# Side-chain replacements in a minibinder against a COQ10 START domain protein

The starting design is a 74-residue minibinder that lays its second strand along an edge strand of the target, while its first helix covers the adjoining sheet. The target is a coenzyme Q-binding protein COQ10 START domain-containing protein from Pseudomonadota. All structures and outcomes here are computed predictions, with nothing measured in a laboratory.

Target sequence: MAVIEKSVLIERSAEQMFALVDGVEDYPKFLPWCGGSEVIERTPEKTVARVHINYHGVKSHFSTENFKEFPTAMGMKLVDGPFRKLDGSWRFKPLTEQACKVEFHLHYEFSSKLLEKVIGPVFSHIAGSFVESFVKRAYATR

Starting binder sequence: QEFVVRLYRNGGGLRYLELSYRSSDSSDGKDREAFRRIDEALEKLYLASLRSNSTSVVEVVEAAAEELVAELER

Modelled complex:
Amino acid sequence: MAVIEKSVLIERSAEQMFALVDGVEDYPKFLPWCGGSEVIERTPEKTVARVHINYHGVKSHFSTENFKEFPTAMGMKLVDGPFRKLDGSWRFKPLTEQACKVEFHLHYEFSSKLLEKVIGPVFSHIAGSFVESFVKRAYATR
Amino acid sequence: QEFVVRLYRNGGGLRYLELSYRSSDSSDGKDREAFRRIDEALEKLYLASLRSNSTSVVEVVEAAAEELVAELER
């Protein structure tokens, strides 16, 4: 069972950071571990997407249901993947018109010890670097 | 478990300040409270740095952030 909690103060608006996180179809462009993505469903209140991991010889995928409150919050629940549990949340707290706090919480557990051994090291790196990758993307695209 | 602070500067201003926490076991209530307290302190310091055009204020903020995290690693 693993817990990751991040709080990032960044000179970008809550709306900008929300849009980057919700832009799942763009993930392969800037996440080096991402082998592909598919948006299964998108409404103002919900995004269902599949994300493919292809990194250091590990190939896997998982799908999540993201419940959205634009621009301040996104909850993330597992639909399918190698996890017994995957719960996450994002919050985007406006600080100024051009700055916000991005809060990320992730709690996950693999469905077996074998899956933890095979996928765990790669996923631990992915989860630990996830927020930083969005920050770098935000500054690279302005 | 692990606490990390990361900072990035561009053009003399603090562009990004990150506080992160990770645990491979069940998280401790003390660790979560510590995270919250440091997060609040860093937010205040960051807002002060946004109001200032002074490079020295940003340097003070960076030093304070690193010192706060170092106290947690004891």
């Amino acid at each position: 069972m693993a817990v990751i909690e991040k709080s990032v103060l960044i000179e970008r608006s809550a709306e900008q950071m929300f849009a980057l996180v919700d832009g799942v179809e763009d993930y392969p462009k800037f996440l080096p571990w991402c082998g592909g993505s598919e948006v299964i469903e998108r409404t103002p209140e919900k995004t269902v997407a599949r994300v493919h991991i292809n990194y250091h010889g590990v190939k896997s995928h998982f799908s999540t249901e993201n419940f959205k409150e634009f621009p301040t919050a996104m909850g993330m629940k597992l639909v399918d993947g190698p996890f017994r549990k995957l719960d996450g949340s994002w919050r985007f707290k406006p600080l100024t018109e051009q700055a916000c706090k991005v809060e990320f919480h992730l709690h996950y557990e693999f469905s077996s010890k074998l899956l933890e051994k095979v996928i765990g090291p790669v996923f631990s790196h992915i989860a630990g670097s996830f927020v930083e990758s969005f920050v770098k993307r935000a500054y690279a695209t302005r | 478990q692990e606490f990390v602070v990361r900072l990035y500067r561009n053009g003399g201003g603090l562009r990004y300040l990150e506080l992160s926490y990770r645990s491979s076991d069940s998280s401790d209530g003390k660790d979560r409270e510590a995270f919250r307290r440091i997060d609040e302190a860093l937010e205040k310091l960051y807002l002060a740095s946004l109001r200032s055009n002074s490079t020295s204020v940003v340097e003070v903020v960076e030093a304070a952030a690193e010192e706060l995290v170092a106290e947690l690693e004891r």

Binder residues 15 to 23 form backbone hydrogen bonds with the target strand, from E11 to V3. Binder helix residues F35, D39, E43 and Y46 face a surface that includes target S7, L9, L95 and K101. Each variant is compared with the parent, the best design up to that point, and replacements always refer to the binder.

## L42I and Y46V

With L42I and Y46V in the first helix, the variant ranks worse. Binder Y46 rests against target L9, I10 and L95 and hydrogen-bonds to the E11 backbone, whereas valine only grazes L9 and L95. Position 42 remains peripheral, so losing the ring is the likelier cause.

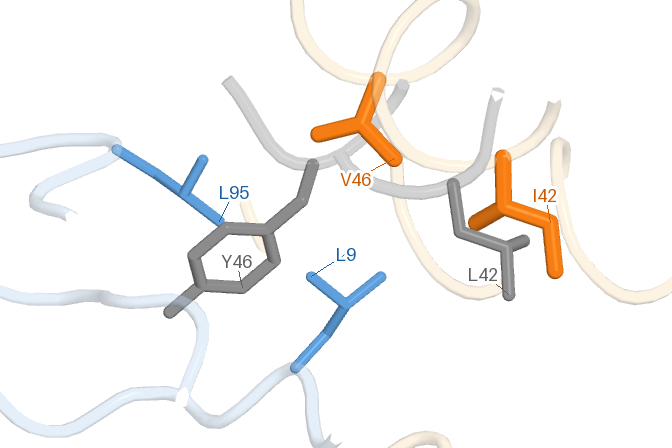
Y46V and L42I near target L9 and L95, with the old binder laid onto the new pose, old side chains gray, new ones orange and target residues blue. Each close-up shows one of several predicted models, with close polar atoms joined by dashes; the text goes by what most predictions agree on, which may be fewer bonds.

## L42I and E43D

Pairing L42I with E43D gives a predicted loss. Binder E43 lies across target L9 and L95 and forms salt bridges with K93 and K101. Aspartate, one carbon shorter, reaches only K101. Length probably matters alongside charge, although L42I may contribute.

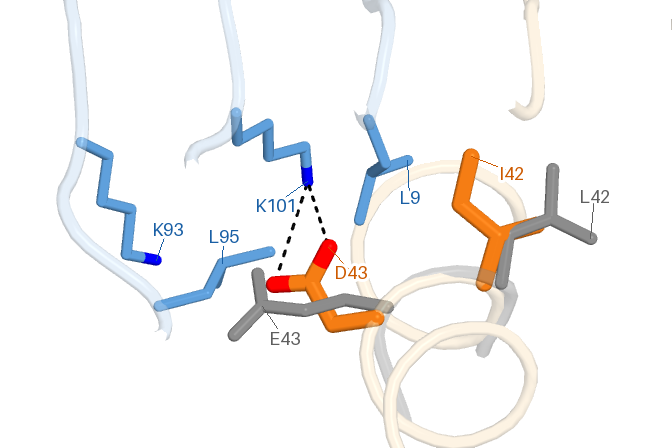
E43D and L42I beside target L9, K93, L95 and K101.

## D39S and Y46F

D39S with Y46F ranks level with the parent. Binder S39 still hydrogen-bonds to target S7 and replaces the K101 salt bridge with a hydrogen bond, while removing a negative charge near target E103. Binder F46 loses the bond to target E11 but keeps the hydrophobic contacts. Neither replacement is retained.

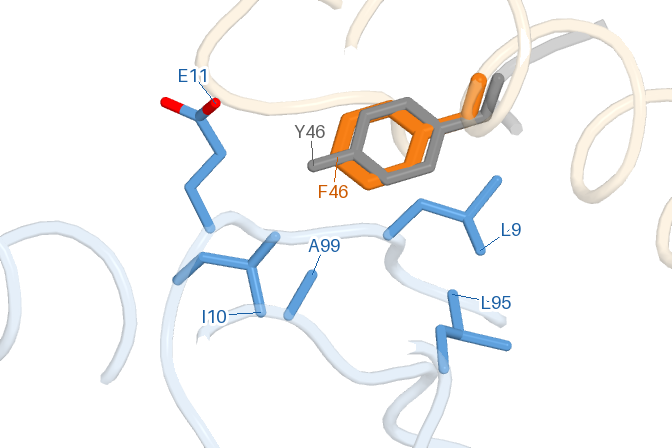
Y46F among target L9, I10, E11 and L95.

## R15L and S23F

R15L and S23F, at opposite ends of the second strand, leave the ranking essentially unchanged. Leucine gives up the salt bridge and backbone bond to target E11, but stays against Y139 and removes a like charge near target R12. Binder F23 adds contact with target V3 and E5 as binder Y21 loses its packing against E5. These exchanges may cancel.

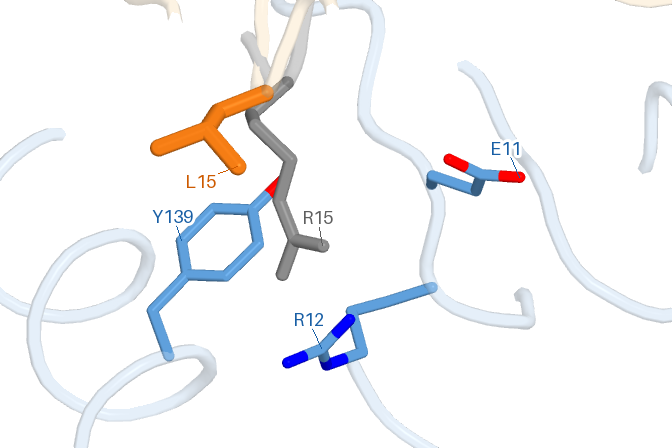
R15L near target E11, R12 and Y139.

## N53G and V61L

The variant carrying N53G and V61L ranks about the same. These positions, in a loop and the second helix, have no lasting contact with the target before or after replacement.

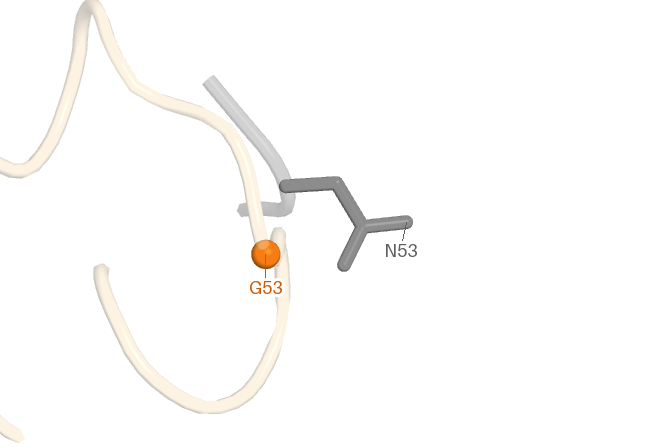
N53G, with no target residue close enough to be drawn.

## R15N and D25W

R15N with D25W brings neither a predicted gain nor a loss. Like leucine, binder N15 keeps target Y139 and releases E11, suggesting that arginine is dispensable. Despite its size, binder W25 only brushes target M1 from its loop, as aspartate does.

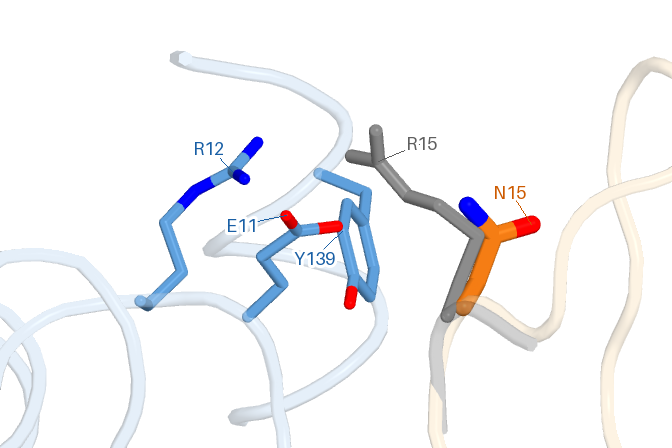
R15N beside target E11, R12 and Y139.

## L17W and E43W

L17W combined with E43W ranks far worse. The complex cannot be modelled reliably, so the new contacts are unknown. In the parent, binder L17 and E43 both lie against target L9, and two bulky indole rings may not fit there.

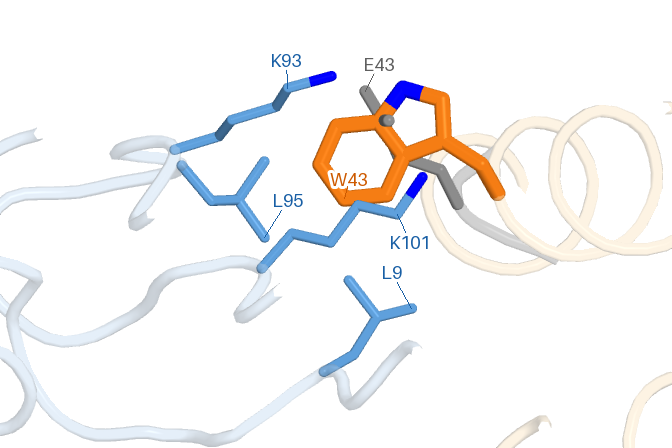
E43W with target L9, K93, L95 and K101.

## L17F and E18P

A predicted loss follows L17F and E18P. Binder position 17 loses its backbone pairing with target L9, and position 18 loses target V8 and the K6 salt bridge. The binder shifts, bringing its own F3 and V4 to the target strand. Proline lacks an amide hydrogen and suits strands poorly, which could explain the shift, but phenylalanine may share responsibility.

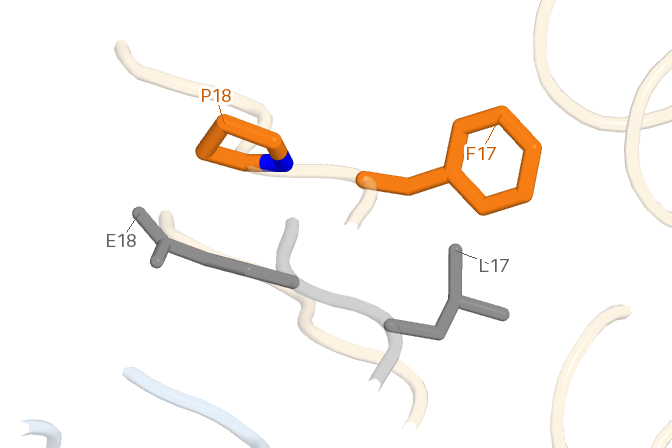
E18P and L17F, with the old binder laid onto the new pose and no target residue near enough to be drawn.

## L42M and E43W

L42M with E43W produces a large predicted loss, leaving the binder's placement uncertain. E43W is common to both severe losses, which implicates it without isolating it. Tryptophan cannot form salt bridges with target K93 and K101 and may crowd L9 and L95.

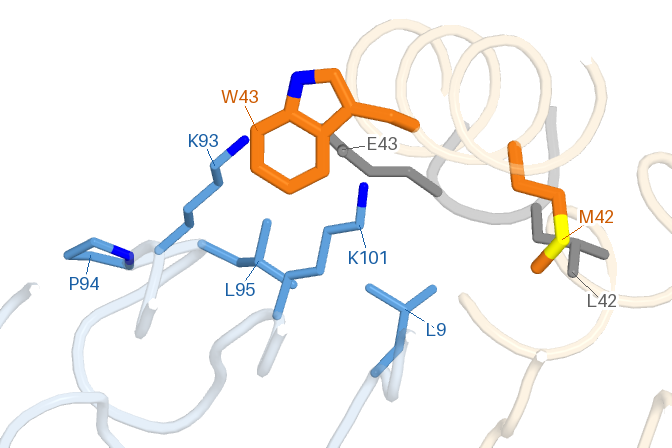
E43W and L42M near target L9, K93, L95 and K101.

## F35K and D39E

The F35K and D39E variant ranks worse. Binder F35 covers target E5, K6 and S7, whereas lysine settles against none of them. Binder E39 preserves the bonds to target S7 and K101, though it no longer nestles against K101. Removing the flat aromatic surface seems the larger disturbance.

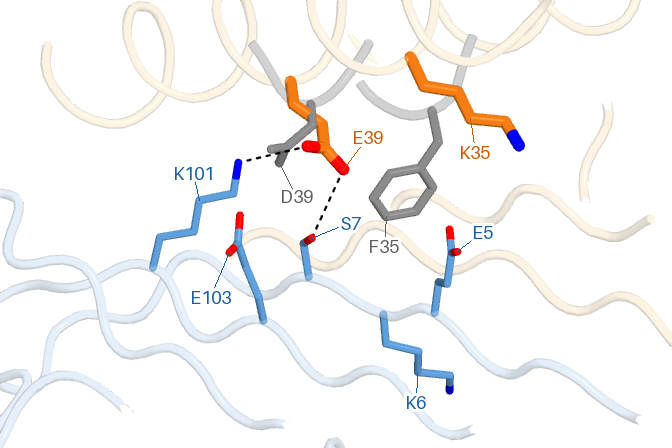
D39E and F35K by target E5, K6, S7, K101 and E103.

## L17V and Y46F

L17V together with Y46F ranks better and becomes the parent. Binder V17 keeps its backbone bond and packing with target L9, while binder F46 keeps target L9, I10 and L95 without the bond to E11. The contacts do not explain the gain. Valine's preference for strands may help, since Y46F made no net difference alongside D39S, but neither replacement is tested alone.

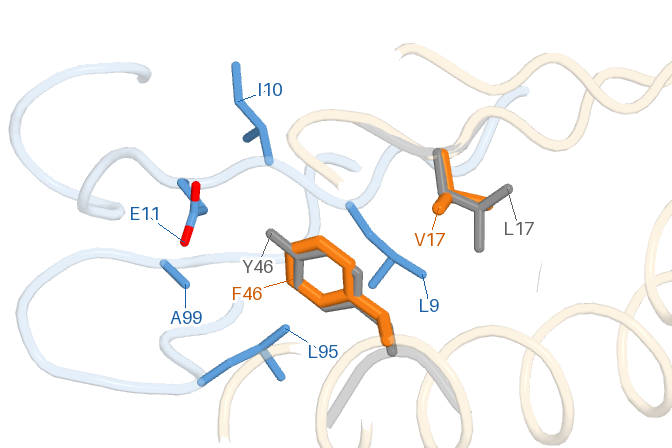
Y46F and L17V around target L9, I10, E11 and L95.

## Y16A and S24E

Y16A and S24E yield a predicted gain, and both are carried forward. In the parent, binder Y16 touches target V8 and V135. Alanine touches I10 and V135, and binder Y8, on the first strand, now settles against V131, E132 and V135 of the target helix. Removing one ring plausibly makes room for the other. Binder E24 sits in a loop near the like-charged target E116, offering no obvious benefit, though its effect is not separated.

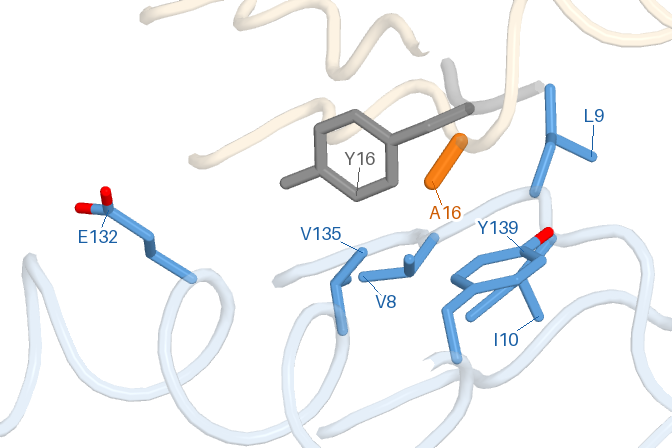
Y16A near target V8, I10, E132 and V135.

## Y8F and L42M

Against this new parent, Y8F with L42M ranks worse. Binder F8 retains target E132 and V135 but trades V131 for K136, while position 42 still only skims target L9. The tyrosine hydroxyl may help seat the ring, although methionine could also carry a cost.

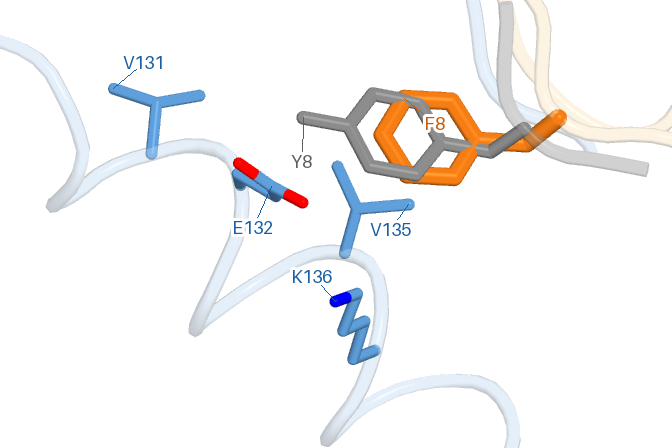
Y8F against target V131, E132, V135 and K136.

## E18Q and T55R

E18Q and T55R result in a predicted loss. Binder Q18 keeps target V8 but loses V131 and the K6 salt bridge. Binder Y8 and A16 also lose some contact with the target helix. Position 55 stays clear of the target, so the missing negative charge is the more direct explanation.

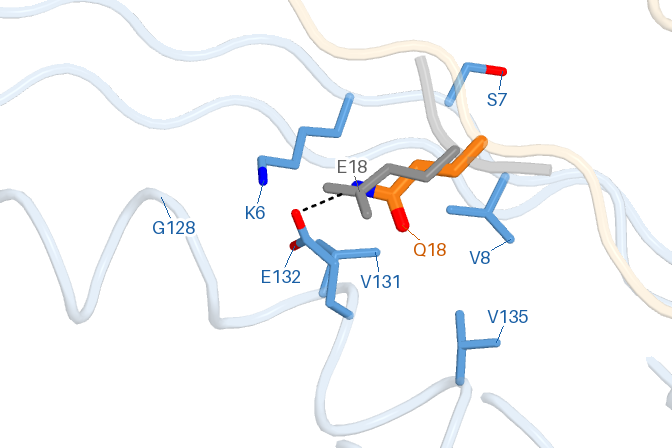
E18Q near target K6, V8 and V131.

## V17L and R22K

Restoring leucine through V17L while introducing R22K ranks worse. Binder L17 makes the same contacts as valine. Binder K22 keeps target I4 and a hydrogen bond to S124 but loses the bond to Y108, perhaps because an amine spans fewer partners than a guanidinium group. Contact with target V131 and V135 also thins, and either replacement could be responsible.

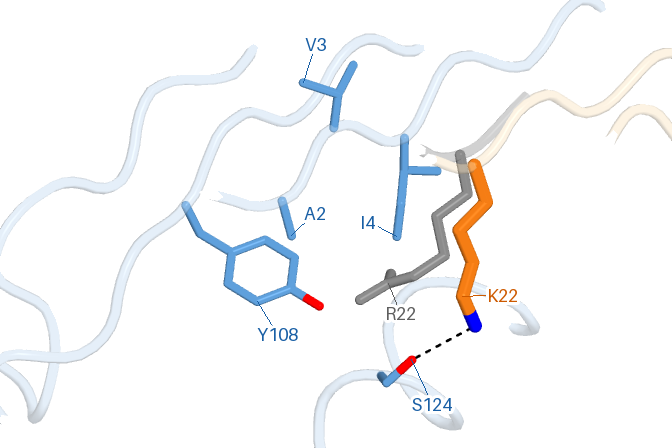
R22K among target I4, Y108 and S124.

## F35Y and V57T

For F35Y with V57T, the outcome is a predicted loss. Binder Y35 gains a hydrogen bond to the target S7 backbone but no longer lies closely over K6 and S7, and contact with target V131 and V135 recedes. The hydroxyl may displace the ring. Position 57 does not engage the target, though an effect on the binder's fold is possible.

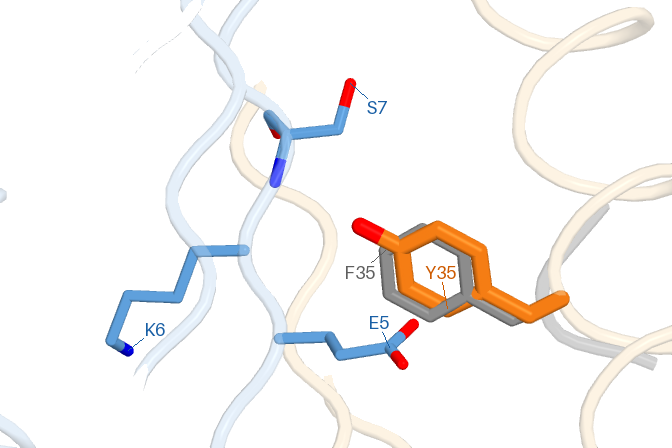
F35Y beside target E5, K6 and S7.

## The final design and what the target favors

The best design carries Y16A, L17V, S24E and Y46F. It ranks far better than the start, and its interface is predicted with confidence.

Final binder sequence: QEFVVRLYRNGGGLRAVELSYRSEDSSDGKDREAFRRIDEALEKLFLASLRSNSTSVVEVVEAAAEELVAELER

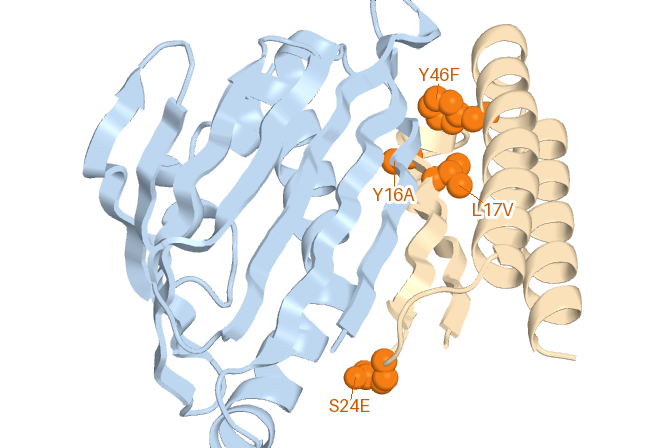
The final complex, with the target pale blue, the binder pale orange and side chains that differ from the start as orange spheres.

Because replacements come in pairs, preferences at single positions remain inferences. The predictions favor an unbroken binder strand paired with target V3 to E11, with a compact valine at 17. A small residue at binder position 16 appears to let Y8 meet the target helix around V131 and V135. Along the binder strand, glutamate at 18 suits target K6, and arginine at 22 bridges target Y108 and S124.

On the binder helix, the predictions favor phenylalanine at 35, a small polar or acidic residue at 39, glutamate at 43 reaching target K101, and an aromatic ring at 46 over target L9, I10 and L95. Binder position 15 appears tolerant. They argue against proline in the paired strand, bulky rings at 17, tryptophan or aspartate at 43, lysine or tyrosine at 35, and shrinking 46 to valine.